# Fitting a nanobody to the response regulatory domain of TtrR

This site on the Salmonella typhimurium tetrathionate response regulatory protein TtrR mixes greasy and charged side chains across helix and strand. The chemical problem is to cover the former without burying the latter unpaired.

Target sequence: TIHLLDDDTAVTNACAFLLESLGYDVKCWTQGADFLAQASLYQAGVVLLDMRMPVLDGQGVHDALRQCGSTLAVVFLTGHGDVPMAVEQMKRGAVDFLQKPVSVKPLQAALERAL

Starting nanobody (VHH): QVQLQESGGGLVQPGSSLRLSCAASGFTFSDYYMHWVRQAPGKGPEWVSIIDDNGRPLNYATSVKGRFSISRDNPSKTLYLQMNSLRPEDSAVYYCARDDSYYEGGGYYFKPMAYRGQGTQVTVSS

The predicted pose of the binder on its target:
């Protein structure tokens, strides 16, 4: 299962559609707290995680996953020049990052590395 | 059984308009959210827009926002996509699709292509 965490519904629809077309089962979340409370954090899987979200942002979710020892691989979704923040998250254990808007080849490559 | 049939595509010049139609049968059309999606040759598929069961457009892809308008007529079981200011990059086969997404445990599974039609070709070239 691929988890997609992003509060922007246009981004969520576009990215989830690509994932479904590639054969992945996708579960979408708009709030990091709901994800942390209710998702299966200790099974193999990938989290596509938006850097910027209200209340609990992508860094906060990643920190929580690291703290609880989650086995999910983390791939960040970045926008407008967030590369330094994404690089810092790579140092903290993220597998990869993808610039929005997400396209097929970069998405497939990141998922192959994360799975 | 669920059937969707797209029509209204064609060859047009840049800046033109087209209106696509999608005839639905085999299910209660008014109970479902609907999508338009497109796929250009040699490219991955691209989501375009979603409309709710009452005919309210919910969202558009950034690449088409402001130019395309999704609508539906529930009595005639027909979904529409009005495409204005067409560009060469809009060239693709366009599909309508029924949304089978469902909520579970604070999240939802996005299922936008459980059923889709055969598609209609739109070609924008000078």
């Amino acid at each position: 299962t691929i988890h997609l965490l992003d509060d922007d519904t246009a981004v969520t629809n576009a990215c989830a559609f690509l994932l479904e077309s590639l054969g992945y089962d996708v579960k979408c979340w708009t709030q990091g707290a709901d994800f942390l409370a209710q998702a299966s954090l200790y099974q193999a899987g990938v989290v596509l995680l938006d850097m910027r979200m209200p209340v609990l942002d992508g860094q906060g979710v990643h920190d929580a996953l690291r703290q609880c020892g989650s086995t999910l691989a983390v791939v960040f979704l970045t926008g407008h020049g967030d590369v330094p923040m994404a690089v810092e998250q790579m140092k903290r254990g993220a597998v990869d990052f993808l610039q929005k808007p997400v396209s097929v080849k970069p998405l497939q490559a990141a998922l192959e590395r994360a799975l | 059984q669920v059937q969707l049939q797209e029509s209204g595509g064609g060859l047009v010049q840049p800046g033109s308009s087209l209106r696509l139609s999608c005839a639905a049968s085999g299910f209660t059309f008014s109970d479902y959210y609907m999508h338009w999606v497109r796929q250009a040759p040699g490219k991955g598929p691209e989501w375009v827009s979603i409309i709710d069961d009452n005919g309210r457009p919910l969202n558009y892809a950034t690449s088409v926002k402001g130019r395309f308008s999704i609508s539906r007529d529930n009595p005639s079981k027909t979904l529409y996509l009005q495409m204005n200011s067409l560009r060469p990059e809009d060239s693709a086969v366009y599909y309508c699709a029924r949304d089978d997404s469902y909520y579970e445990g604070g999240g939802y599974y996005f299922k936008p292509m459980a059923y889709r039609g055969q598609g209609t070709q739109v070609t924008v070239s000078s």

Every structure here is modeled, and every binding outcome is a prediction drawn from those models rather than a measurement. Numbering is sequential along each chain, with no antibody scheme. All mutations are in the binder, and target residues are marked as such.

## Round 1: methionine 113 to asparagine

Grafting this mutation onto the starting design improves its predicted grip on the target. The start has no reliable binding mode, whereas the variant docks with Asn113, in the CDR3 loop, against target Phe17. A compact polar side chain may fit better here. Asn113 is carried forward.

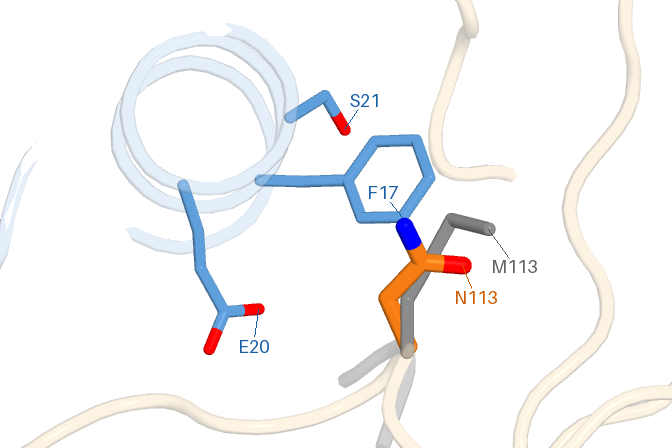
Methionine 113 (gray) to asparagine (orange), with target Phe17, Glu20 and Ser21 in blue. Throughout, dashed lines are the polar contacts of just the one model drawn; some don't hold up in repeat predictions, and the text doesn't count them.

## Round 2: tyrosine 102 to aspartate, asparagine 113 to leucine

All told, this variant is predicted to bind far more weakly than the running best. Tyr102 has no consistent target contact and Asn113 meets target Phe17, but their replacements leave no convincing complex. Either could be responsible, and neither is kept.

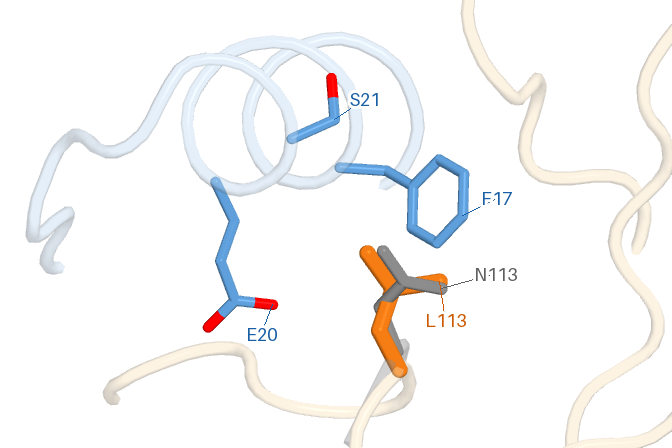
Asparagine 113 to leucine, with target Phe17, Glu20 and Ser21.

## Round 3: glutamate 104 to arginine

This mutation in the binder is expected to lower affinity sharply. Glu104 holds target Lys27 through a salt bridge and a backbone hydrogen bond. Arginine reverses the charge, and repulsion plausibly explains why the docking becomes uncertain. Glutamate stays.

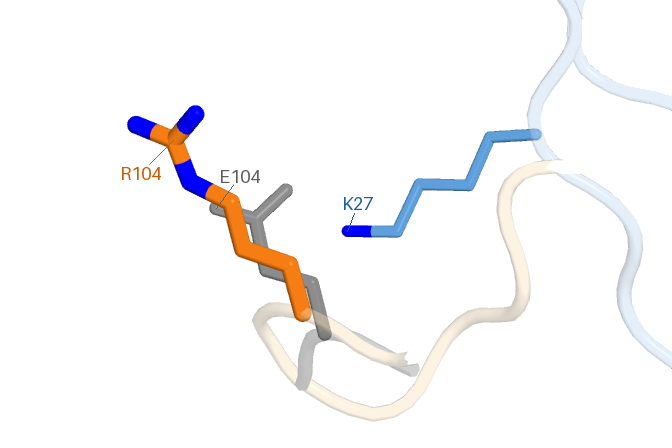
Glutamate 104 to arginine, with target Lys27.

## Round 4: tyrosine 109 to valine, asparagine 113 to arginine

Following these mutations, the modeled complex is less stable. Tyr109 lies across target Asp25, Val26 and Lys27, while the smaller valine reaches only the lysine. Arg113 also loses touch with target Phe17. Either loss could matter, and both mutations are dropped.

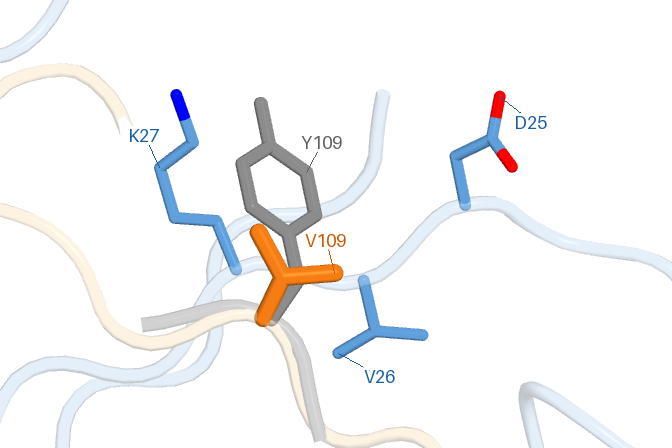
Tyrosine 109 to valine, with target Asp25, Val26 and Lys27.

## Round 5: glutamate 104 to serine, glycine 106 to alanine

Grafting this pair onto the running best greatly loosens its predicted grip, leaving no dependable docking. Serine cannot form the salt bridge to target Lys27, and alanine may strain the loop where Gly106 makes a backbone hydrogen bond to target Gln38. Neither is retained.

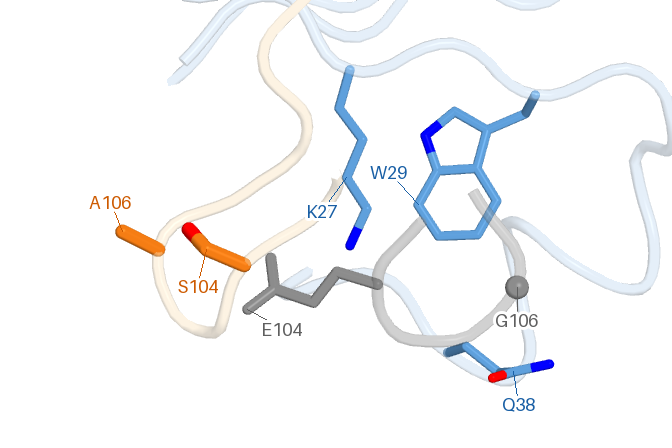
Glutamate 104 to serine and glycine 106 to alanine, overlaid on the earlier pose with target Lys27, Trp29 and Gln38.

## Round 6: glycine 105 to histidine, phenylalanine 110 to threonine

Overall, this variant is computed to bind much more weakly and is discarded. Gly105 only grazes the target, while Phe110 covers the target helix at Asn13, Ala16 and Phe17. Losing that ring could explain why the variant finds no clear seat, though histidine might also crowd the loop.

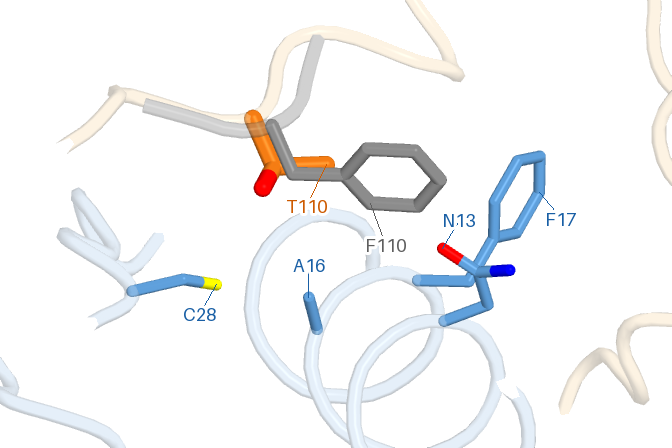
Phenylalanine 110 to threonine, with target Asn13, Ala16, Phe17 and Cys28.

## Round 7: tyrosine 109 to aspartate, proline 112 to leucine

These mutations are expected to lower affinity steeply. In the running best, Tyr109 spans target Asp25 to Lys27 and Pro112 rests on target Phe17. The variant cannot be placed reliably, so contacts cannot say which change hurts. The pair is set aside.

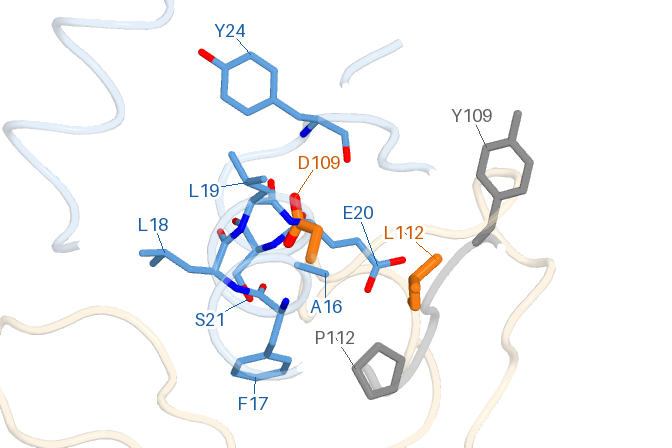
Tyrosine 109 to aspartate and proline 112 to leucine, overlaid on the earlier pose with target Ala16 through Ser21 and Tyr24.

## Round 8: phenylalanine 110 to tyrosine, proline 112 to leucine

Following these mutations, the modeled complex is far more stable, and both join the running best. Tyr110 keeps the helix packing, adding a hydrogen bond to target Asn13 and backbone pairing with target Val26. Leu112 still meets target Phe17 and gains a backbone hydrogen bond to target Glu20, plausibly because leucine has the amide hydrogen that proline lacks.

These gains apparently outweigh Tyr109 leaving target Asp25 and Val26, and Lys111 losing its salt bridge to target Glu20. Neither mutation can claim sole credit.

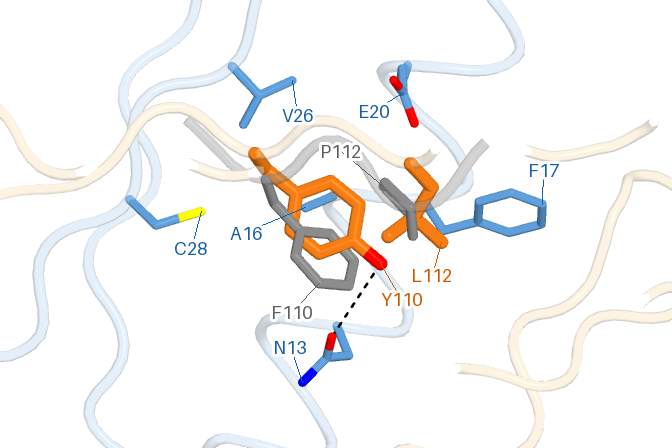
Phenylalanine 110 to tyrosine and proline 112 to leucine, with target Asn13, Phe17, Glu20 and Val26.

## Round 9: glutamate 104 to aspartate, glycine 105 to tyrosine

Grafting these onto the running best loosens its predicted grip. The shorter Asp104 gives up glutamate's bonds to target Lys27 and scarcely reaches it. Tyr105, despite its bulk, brushes target Trp29 and Gln38 as lightly as glycine does. Neither is kept.

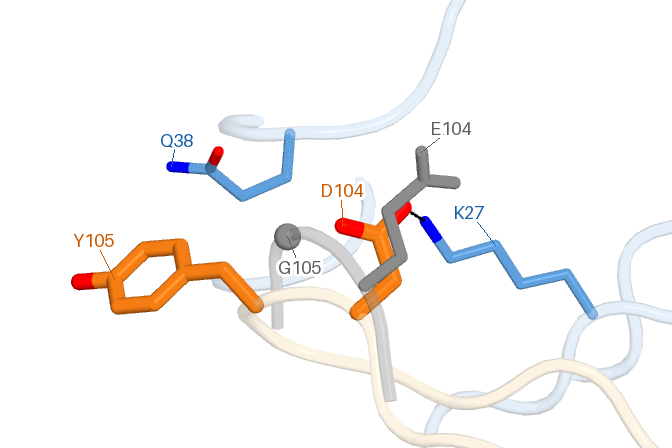
Glycine 105 to tyrosine and glutamate 104 to aspartate, with target Lys27 and Gln38.

## Round 10: glutamate 104 to aspartate

All told, the single mutant is predicted to bind more weakly. Aspartate keeps the salt bridge to target Lys27 but loses the backbone hydrogen bond. With charge unchanged, this suggests that glutamate's extra methylene matters to the geometry. Glu104 stays.

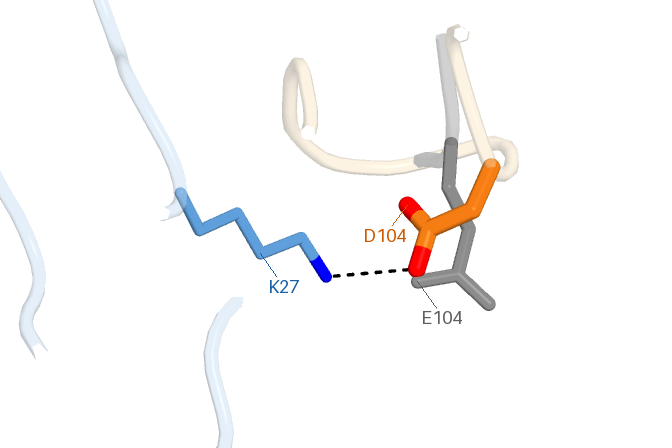
Glutamate 104 to aspartate, with target Lys27.

## Round 11: tyrosine 110 to valine, leucine 112 to histidine

This pair is expected to lower affinity substantially and is dropped. Val110 keeps the backbone pairing and touches target Ala16 and Cys28, but abandons target Asn13 and Phe17. Glu104 loses its salt bridge too. His112 preserves leucine's contacts, so the missing ring is the likelier, though unproven, cause.

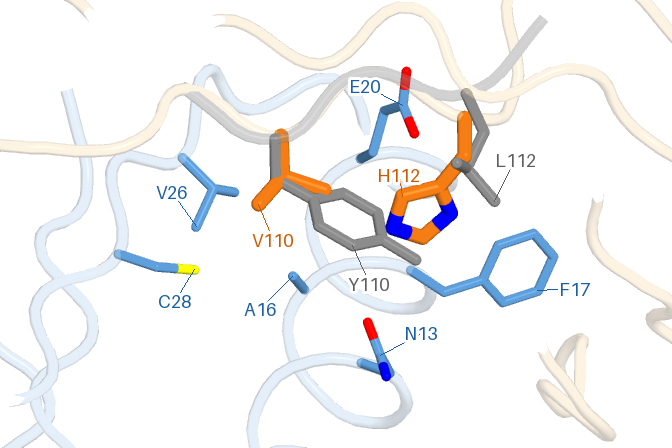
Tyrosine 110 to valine and leucine 112 to histidine, with target Asn13, Ala16, Phe17 and Glu20.

## Round 12: glycine 107 to phenylalanine

Following this mutation, the complex is predicted to be far less stable. Gly107 skims the target strand at Lys27, Cys28 and Trp29, and phenylalanine leaves no credible binding mode. There may be no room for a ring, or the loop may need glycine's flexibility. Glycine remains.

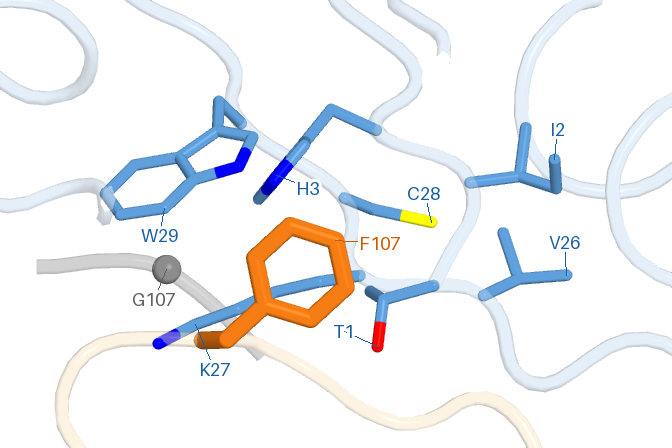
Glycine 107 to phenylalanine, overlaid on the earlier pose with target Lys27, Cys28 and Trp29.

## Round 13: tyrosine 109 to aspartate, leucine 112 to glycine

Grafting both onto the running best severely loosens its predicted grip. They remove the side chains resting on target Lys27 and Phe17, respectively, and the docking becomes unreliable. Glycine may also make this stretch too floppy. Both are discarded.

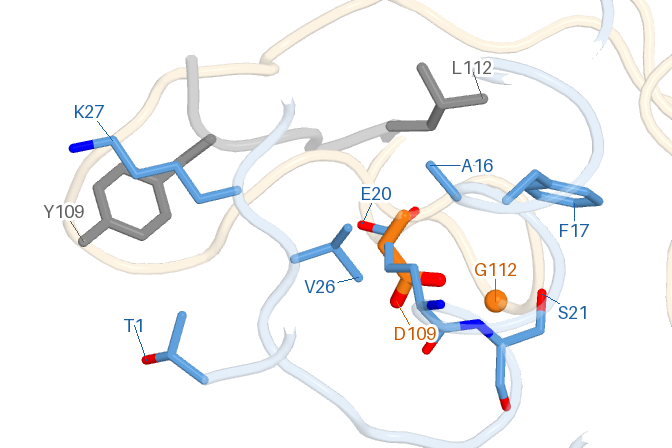
Tyrosine 109 to aspartate and leucine 112 to glycine, overlaid on the earlier pose with target Phe17, Glu20 and Lys27.

## Round 14: glutamate 104 to aspartate, tyrosine 109 to aspartate

Taken together, these give much weaker predicted binding and are not kept. Both aspartates form salt bridges with target Lys27, and Gly106 gains a backbone hydrogen bond to it as position 104 loses its own. The drop exceeds that for Asp104 alone, implicating Asp109, although the contacts hardly explain its size.

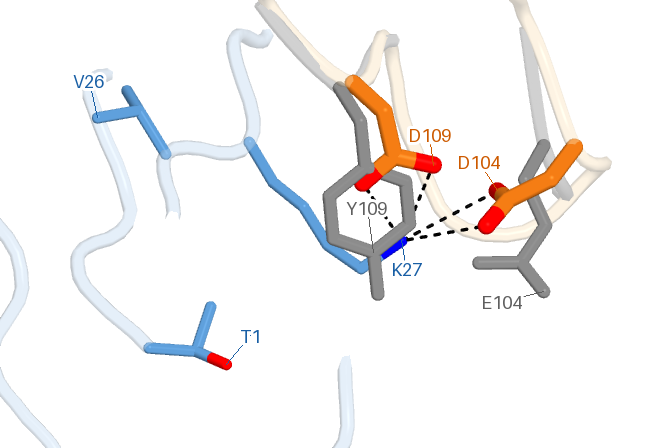
Tyrosine 109 and glutamate 104 each to aspartate, with target Thr1, Val26 and Lys27.

## Round 15: isoleucine 50 to asparagine, tyrosine 110 to phenylalanine

These mutations are expected to raise affinity, and both are carried forward. Position 50, in CDR2, only grazes target Asn13 either way. Phe110 gives up the hydrogen bond to that residue but keeps its packing and backbone pairing. Meanwhile Asn113 gains packing against target Phe17 and hydrogen bonds to target Glu20. The loop may settle better, but which mutation is responsible is unresolved.

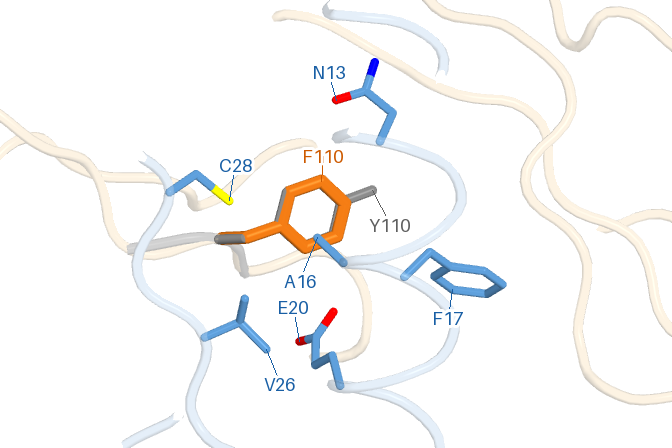
Tyrosine 110 to phenylalanine, with target Asn13, Phe17, Glu20 and Val26.

## Round 16: phenylalanine 110 to methionine, asparagine 113 to tyrosine

Following these mutations, the modeled complex is much less stable. Met110 loses contact with target Phe17 and backbone pairing with target Val26. Tyr113 still lies against the helix but lacks asparagine's side-chain hydrogen bonds to target Glu20 and Ser21. Tyr109 regains target Asp25 and Val26, apparently without compensating. Neither mutation stays.

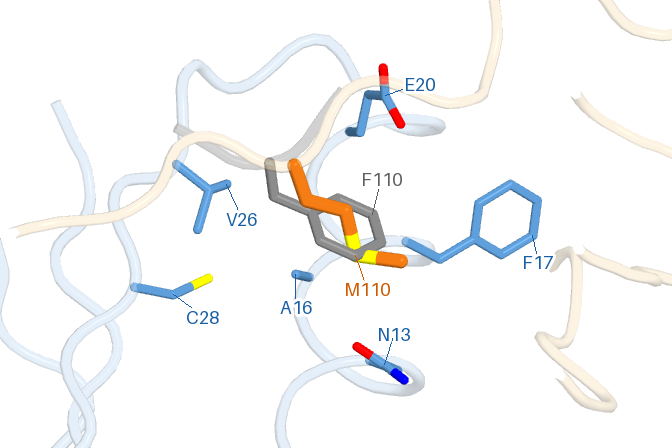
Phenylalanine 110 to methionine, with target Asn13, Ala16, Phe17 and Val26.

## Round 17: asparagine 59 to methionine, phenylalanine 110 to tyrosine

Grafting this pair onto the running best greatly loosens its predicted grip, so it is dropped. Met59, in CDR2, touches target Thr9 and Ala10 as asparagine does, and Tyr110 adds a hydrogen bond to the backbone of target Asn13. However, framework Trp47 leaves target Ala10 and Asn113 leaves target Phe17, suggesting a shifted fit that either mutation could cause.

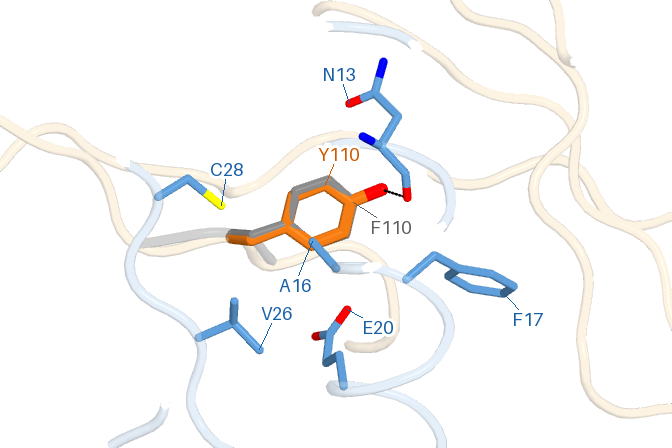
Phenylalanine 110 to tyrosine, with target Asn13, Ala16 and Phe17.

## Round 18: tyrosine 109 to glutamate

All told, this variant is predicted to bind more weakly. Glu109 keeps contact with target Lys27 and adds a salt bridge, but Glu104 loses its own, as though the acids compete. Phe110 and Asn113 also lose packing against target Asn13 and Phe17, respectively. Tyr109 stays.

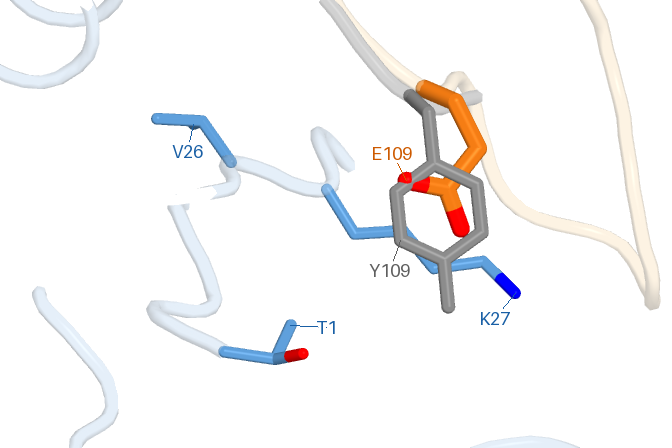
Tyrosine 109 to glutamate, with target Thr1, Val26 and Lys27.

## What this target wants from a binder

The best design comes from round 15 and is predicted to bind far better than the start. It carries isoleucine 50 to asparagine, proline 112 to leucine and methionine 113 to asparagine.

Final sequence: QVQLQESGGGLVQPGSSLRLSCAASGFTFSDYYMHWVRQAPGKGPEWVSNIDDNGRPLNYATSVKGRFSISRDNPSKTLYLQMNSLRPEDSAVYYCARDDSYYEGGGYYFKLNAYRGQGTQVTVSS

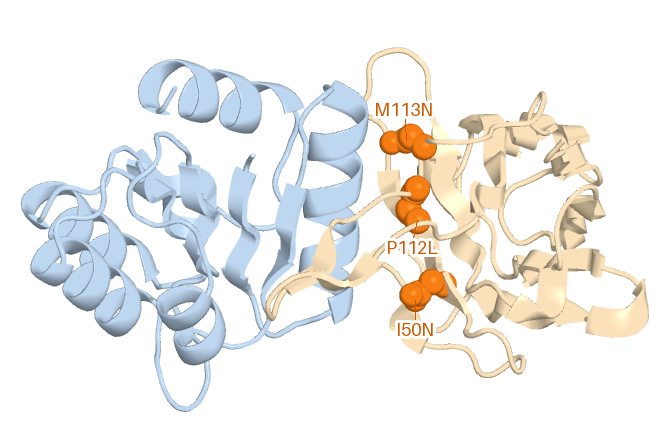
The final complex, with the target pale blue, the binder pale orange and side chains that differ from the start as orange spheres.

The predictions favor a CDR3 that spans the target's helix and strand. On the helix, target Phe17 is surrounded by the binder's framework Val37, Pro45 and Trp47 and by its Phe110, Leu112 and Asn113, while Asn59 covers target Thr9 and Ala10. The favored combination has an aromatic ring at 110, leucine with an available backbone amide at 112, and a small polar amide at 113 to bond with target Glu20 and Ser21.

Along the strand, the backbones of Tyr108 and Phe110 pair with target Cys28 and Val26, and nearby Lys111 forms a salt bridge with target Asp25. Here the models favor meeting target Lys27 with the full reach of glutamate at 104 and a tyrosine ring at 109.

The predictions argue against shortening or reversing the acid at 104, adding an acid at 109, or putting bulk at 107. They also favor keeping Gly105, Gly106 and the ring at 110, although that evidence comes only from paired mutations.